# Fitting Two Binder Helices to a Helicase-Associated Domain

The target is a helicase associated domain-containing protein from Micrococcales, and the sequence shown may be only one domain of it. Its site is mostly helical. Nonpolar patches lie beside acidic, basic and polar groups, so a binder must satisfy both greasy and charged neighbors. The binder is a 94-residue miniprotein that meets this site with its first two helices. All structures and outcomes here are computed; no assay has tested any of them.

Target sequence: MRNLKDILAFYETEGRLPTTSERTARQRALGAWLHRRRQDVVSGTLSATYREALSVIPGWEAPSTWRADNETRWHRRLDEVAEYLAAGHGWPRHKGFADEAERILGVWLHVQRISHRQGKLDAARKAKLNESLPGWREGWPRSGGRAARSDLA

Starting binder: SSSSSSSSSLVRLFIVILALFADDGGDAEDDIDFLRIIFRIAMRKFRAQATTEEEKEEVRASIKKSRSILKEISVALKKKNPEALRSLLKSLAQ

Co-folded model of the target and the binder:
Amino acid sequence: MRNLKDILAFYETEGRLPTTSERTARQRALGAWLHRRRQDVVSGTLSATYREALSVIPGWEAPSTWRADNETRWHRRLDEVAEYLAAGHGWPRHKGFADEAERILGVWLHVQRISHRQGKLDAARKAKLNESLPGWREGWPRSGGRAARSDLA
Amino acid sequence: SSSSSSSSSLVRLFIVILALFADDGGDAEDDIDFLRIIFRIAMRKFRAQATTEEEKEEVRASIKKSRSILKEISVALKKKNPEALRSLLKSLAQ
Repeated sequence: MRNLKDILAFYETEGRLPTTSERTARQRALGAWLHRRRQDVVSGTLSATYREALSVIPGWEAPSTWRADNETRWHRRLDEVAEYLAAGHGWPRHKGFADEAERILGVWLHVQRISHRQGKLDAARKAKLNESLPGWREGWPRSGGRAARSDLA
Repeated sequence: SSSSSSSSSLVRLFIVILALFADDGGDAEDDIDFLRIIFRIAMRKFRAQATTEEEKEEVRASIKKSRSILKEISVALKKKNPEALRSLLKSLAQ
């Protein structure tokens, strides 16, 4: 019940249904829940209550494509790294004592650097990284923020 | 192809959702918020589906009626009177 309310609220706010690639754990759980309800449609076991409530959203039974989910997730991570830097932190780390939130961003950024070195980074994605995250390929020296001051100790 | 009865479909949806609230045990304000969200989504859907002036007028009339019904449901939920709510829904289903 709460999942259904939260999905409809998400839909009203975002103009789309949640996927398993959303920014927050709650939103990803809503995407997974919705996927299971789509399976219930295929198997003919969806409750009449859920069918009626979800039917207010045209096309809710069609899942998002893998490519659309991938693009959504990529742009979300880009924005999250930009927010992390704007908060006065240095580049997110993927190793060491980074907390879970920092490590997720650090790993994502590391993958972009690897992809670029291998010549596999899409030109549009490279342009977005250059625009939104200047200096992303090299990373910053440790002197670039509060984390950098901590490093001096 | 065929026109839909927006007001009747919405009342049926309210009845179904209120049955879910009985299982969930949530407070009245959460239930009212949920019904408002459903109402707004459904109205947007019905407006988008209406193409002729006749269909648009039917949607406008359905919205007015459904808003009035939602207001009565909201009052009944705030009073925590399940018998009044059941009586209201029963009379509206006729």

The starting binder is the first incumbent. In its model, helix 1 uses L13, V16, L20 and F21 to cover the target's E52, T49 and M1. Helix 2 lays F34, I37, I38 and I41 over a nonpolar patch centered on the target's L8. At the edges, binder D30 pairs with target K5, binder R40 pairs with target E12, and binder K45 lies against target P58.

## Helix 1 beside target E52

What does the L13A swap do on the binder's first helix? Predicted affinity falls, and the incumbent stays. Binder L13 rests against target E52, whereas A13 has no contact that the model places with confidence. Alanine is probably too small to replace the nonpolar surface that leucine offers.

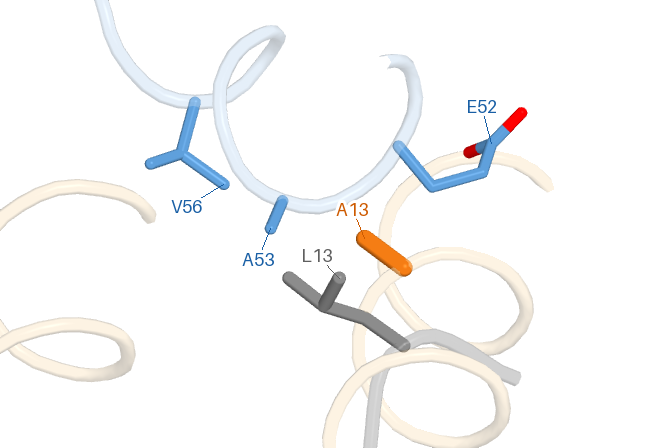
Close-up of L13A, with the old side chain in gray, the new one in orange, and target residues E52, A53 and V56 in blue. Dashes in these pictures mark polar contacts in a single prediction; some don't hold up in repeat predictions, and the text doesn't count them.

And if the same leucine becomes isoleucine, L13I? Computed binding holds about level, so the incumbent is kept. The contact moves from target E52 to target V56. Isoleucine is as large and as nonpolar as leucine, which may be why the exchange costs nothing visible.

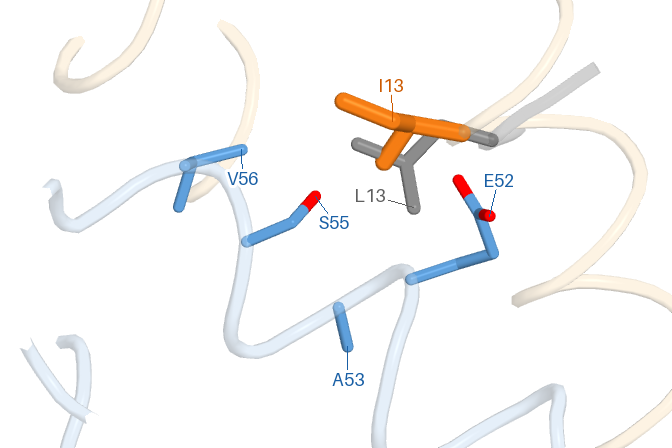
Close-up of L13I, with target residues E52, A53, S55 and V56 drawn.

## Between target E12 and target T49

How does the binder fare with an aromatic residue at position 40 of helix 2, R40F? This swap is predicted to diminish binding, and the incumbent remains. Binder R40 lies along target E12 and forms a salt bridge with it; F40 has no confidently placed contact. The likely reason is charge, since phenylalanine has none to offer a glutamate.

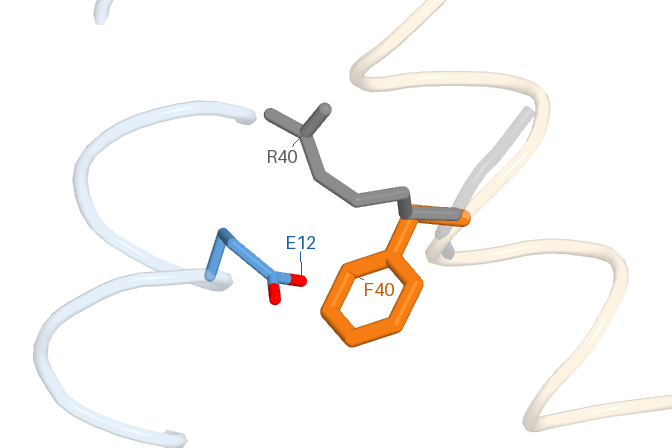
Close-up of R40F, with target residue E12 drawn.

What follows from lengthening an acidic side chain at the end of helix 1, D24E? Predicted affinity is essentially unchanged, and the swap is not carried forward. Binder D24 only grazes target M1, while the longer E24 settles against it. The added contact brings no visible gain, perhaps because a charged group has little to offer a nonpolar methionine.

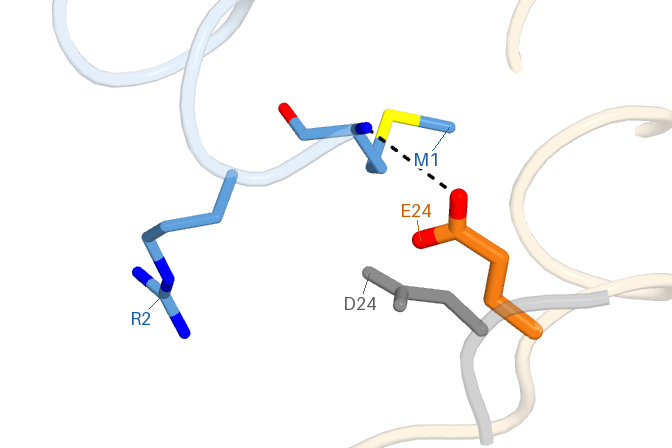
Close-up of D24E, with target residues M1 and R2 drawn.

Does it matter which branched nonpolar residue sits at position 41 of helix 2, as I41L asks? Computed binding goes up by a large margin, and L41 joins the incumbent. Yet both side chains touch the same target residues: L8, Y11, E12 and V56. Size and polarity are matched too, so the contact list does not explain the gain; a better fit of leucine's shape is only a possibility.

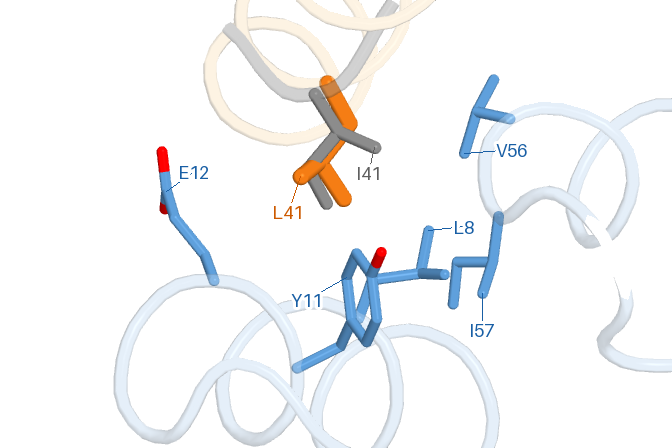
Close-up of I41L, with target residues L8, Y11, E12, V56 and I57 drawn.

What if a nonpolar residue on helix 1 gives way to a polar one, V16N? The swap is predicted to boost binding, and N16 is carried forward alongside L41. Valine and asparagine both lie against target T49. Asparagine's polarity may suit the threonine's hydroxyl better.

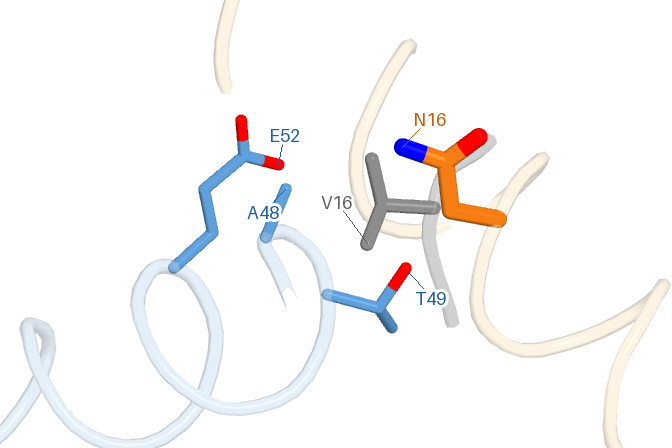
Close-up of V16N, with target residues A48, T49 and E52 drawn.

## Charge and bulk along both helices

Position 40 comes up again: what does reversing its charge do, R40E? Predicted affinity drops sharply, and the incumbent stands. R40's salt bridge with target E12 is gone, and E40 has no confident contact in its place. Two negative charges would be expected to repel each other here.

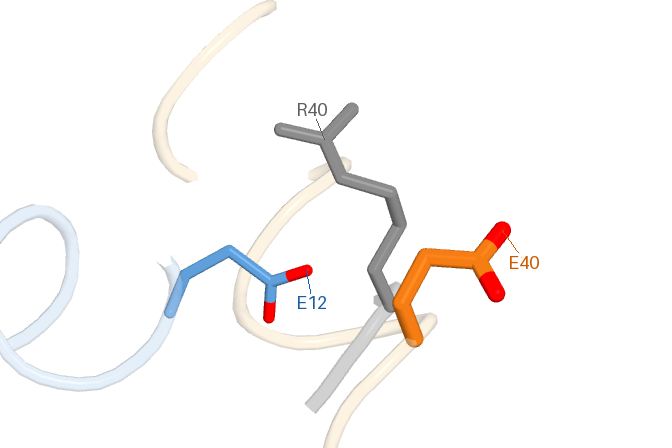
Close-up of R40E, with target residue E12 drawn.

Can position 16 carry a full negative charge, N16E? Computed binding goes down, and N16 is retained. Where N16 rests firmly against target T49, E16 only brushes T49 and E52. The target's own glutamate is a plausible culprit, since like charges repel.

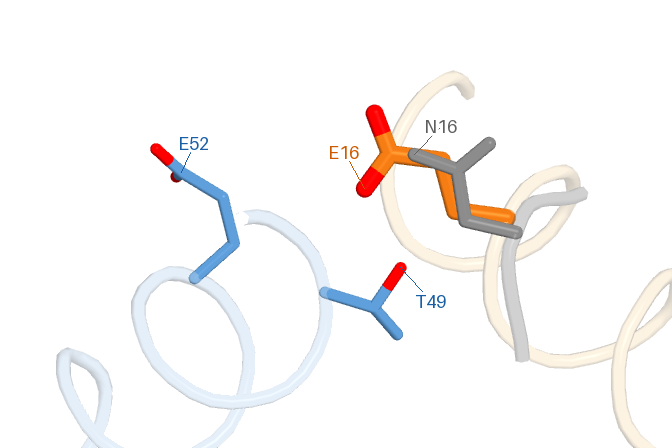
Close-up of N16E, with target residues T49 and E52 drawn.

What does a large aromatic side chain do in the middle of helix 2, I37W? It is predicted to diminish binding severely, and the incumbent is unchanged. Binder I37 nestles among target K5, L8 and A9, but none of W37's contacts is confidently placed. Tryptophan is probably too big for the space isoleucine fills.

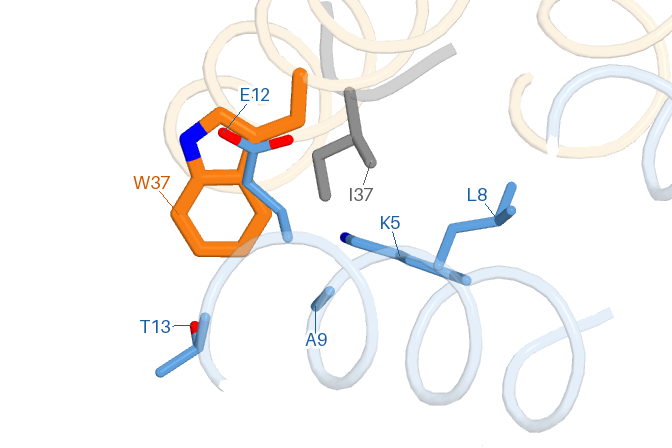
Close-up of I37W, with target residues K5, L8, A9, E12 and T13 drawn.

How does an unbranched nonpolar residue perform at position 41, L41M? Predicted affinity falls steeply, so L41 stays. Leucine's contacts with target L8, Y11, E12 and V56 are no longer confidently modelled once methionine takes over. Methionine is nonpolar as well, so polarity cannot be the cause; as with isoleucine, side-chain shape may be.

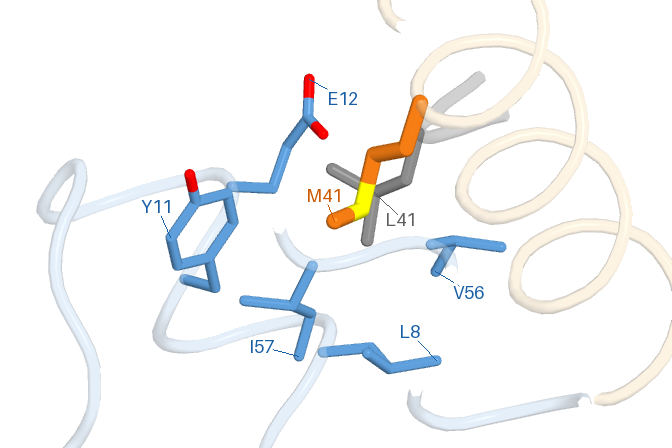
Close-up of L41M, with target residues L8, Y11, E12, V56 and I57 drawn.

## From helix 1 to the target's P58

What happens when proline enters helix 1 at position 13, L13P? Computed binding is about the same, and the incumbent is kept. L13 covers target E52 and A53, while P13 only skims E52. Neighbors shift: binder F14 now covers target E52 and V56, and binder N16 trades target T49 for A48. The D30 backbone hydrogen bond to target K5 disappears, as does I38's contact with target L8. F14's nonpolar bulk may offset what is lost.

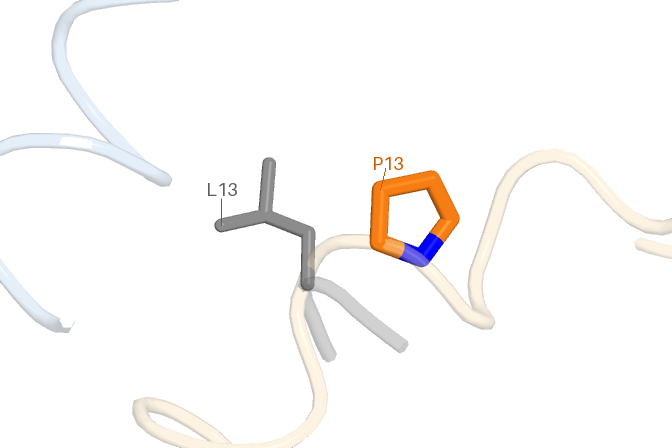
Close-up of L13P, with the old binder laid onto the new pose; no target residue is close enough to be drawn.

Would a larger aromatic ring serve at position 34 of helix 2, F34W? Predicted affinity falls heavily, and F34 stays. Oddly, W34 keeps the contacts with target M1, L4 and K5 and adds L8, while binder I17 gains target A53. The backbone hydrogen bond from D30 to target K5 is lost, but L13P loses it too and holds level. Tryptophan's extra size may strain the fit, though the contacts alone do not show it.

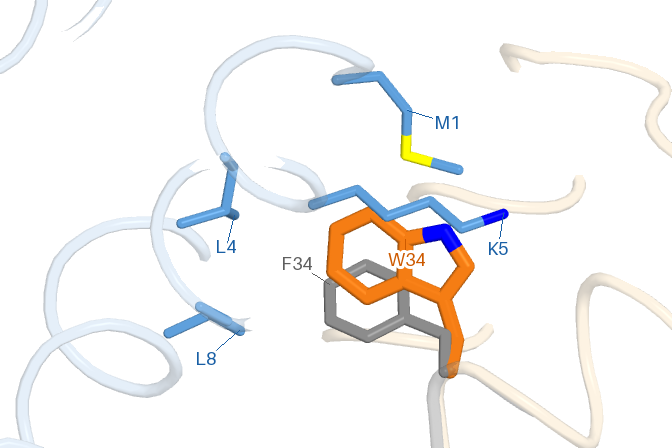
Close-up of F34W, with the old binder laid onto the new pose and target residues M1, L4, K5 and L8 drawn.

What does trading a basic residue for an aromatic one do at position 44 of helix 2, R44Y? It is predicted to diminish binding strongly, and the incumbent holds. R44 merely grazes target Y11 and E12, and Y44 grazes only E12. Binder N16 also lets go of target T49, and D30's backbone hydrogen bond to target K5 is lost, while F34 gains target L8. Losing a positive charge near the acidic E12 may contribute.

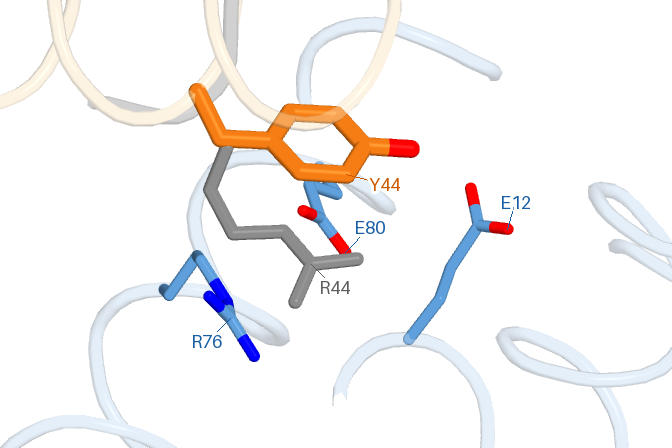
Close-up of R44Y, with the old binder laid onto the new pose and target residues E12, R76 and E80 drawn.

Are two basic residues interchangeable at position 45, K45R? Computed binding goes down, and K45 is kept. Either side chain hydrogen-bonds to the backbone of target S55 and touches target P58, but arginine gives up target V56. The candidate even gains a hydrogen bond from binder N16 to target E52 and a contact between binder F34 and target L8. Since the charge is the same, arginine's greater size is the likelier problem.

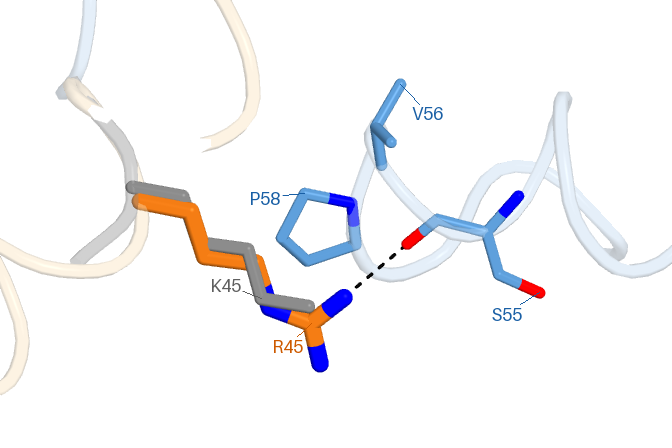
Close-up of K45R, with the old binder laid onto the new pose and target residues S55, V56 and P58 drawn.

## Away from direct contact

What can a charge reversal at position 31 of helix 2 do, D31K? Predicted affinity rises, and K31 joins the incumbent. Neither side chain has a steady contact with the target. Elsewhere, binder L20 gains target Y50, and D30's backbone hydrogen bond to target K5 is lost. The new nonpolar contact may help, but the contacts do not settle the cause.

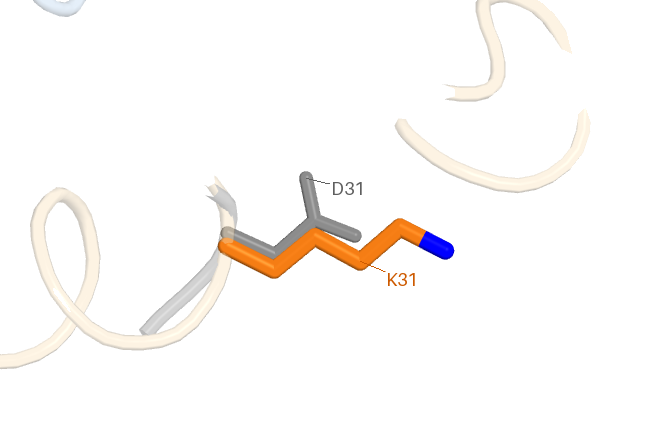
Close-up of D31K, with the old binder laid onto the new pose; no target residue is close enough to be drawn.

And what of adding a negative charge on helix 3, S68E? Computed binding does not move appreciably, so the incumbent remains. Neither S68 nor E68 has a steady target contact, which fits the flat result.

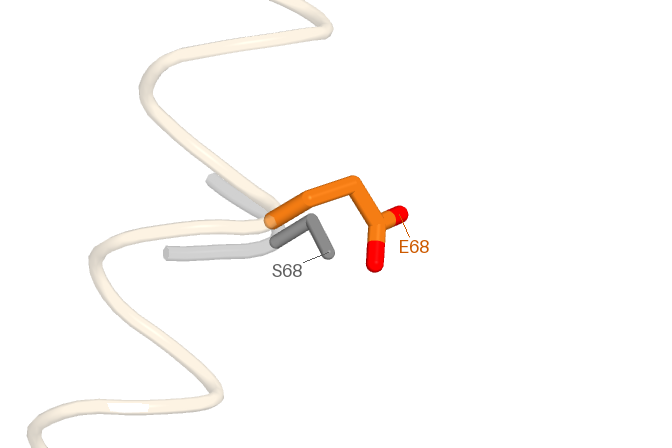
Close-up of S68E; no target residue is close enough to be drawn.

The overall best design is therefore the starting binder with V16N/D31K/I41L, and its predicted affinity is far above the start's.

Final binder: SSSSSSSSSLVRLFINILALFADDGGDAEDKIDFLRIIFRLAMRKFRAQATTEEEKEEVRASIKKSRSILKEISVALKKKNPEALRSLLKSLAQ

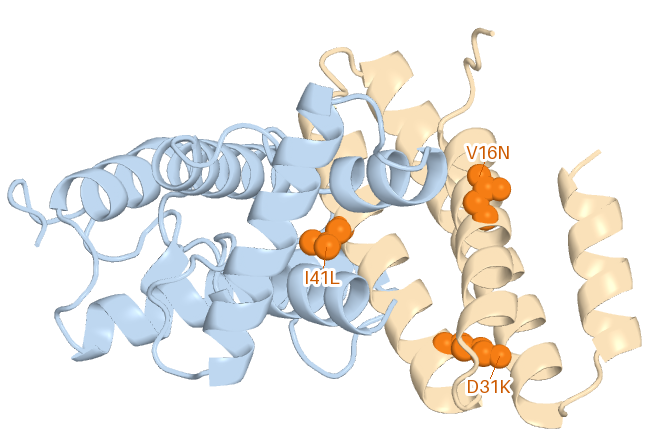
The whole final complex, with the target in pale blue, the binder in pale orange, and the side chains that differ from the start as orange spheres.

## What this target wants from a binder

The predictions favor a nonpolar helix 2 face over target L8, with close attention to shape. Leucine at position 41 is computed to beat both isoleucine and methionine. Isoleucine at 37 and phenylalanine at 34 are each preferred to tryptophan, the only alternative tried, so added bulk is best avoided there.

Around that face, charge should complement the target. Arginine at 40 suits target E12, while a neutral aromatic or an acid does not. Arginine at 44 is favored over tyrosine, and lysine at 45 over arginine. In the final model D30 pairs with target R2 and K5, but no swap tests it.

On helix 1, position 16 favors a polar, uncharged asparagine against target T49 over valine or glutamate. Position 13 accepts leucine, isoleucine or even proline, but not alanine. L20 and F21 cover target M1 in the final model, though neither is tested.

Outside the direct contacts, lysine at 31 is favored over aspartate for reasons that remain unclear, while the swaps at 24 and 68 make little difference. A longer contact list is a poor guide by itself: F34W gains contacts and is predicted to bind far worse, while I41L leaves its own unchanged and is predicted to bind far better.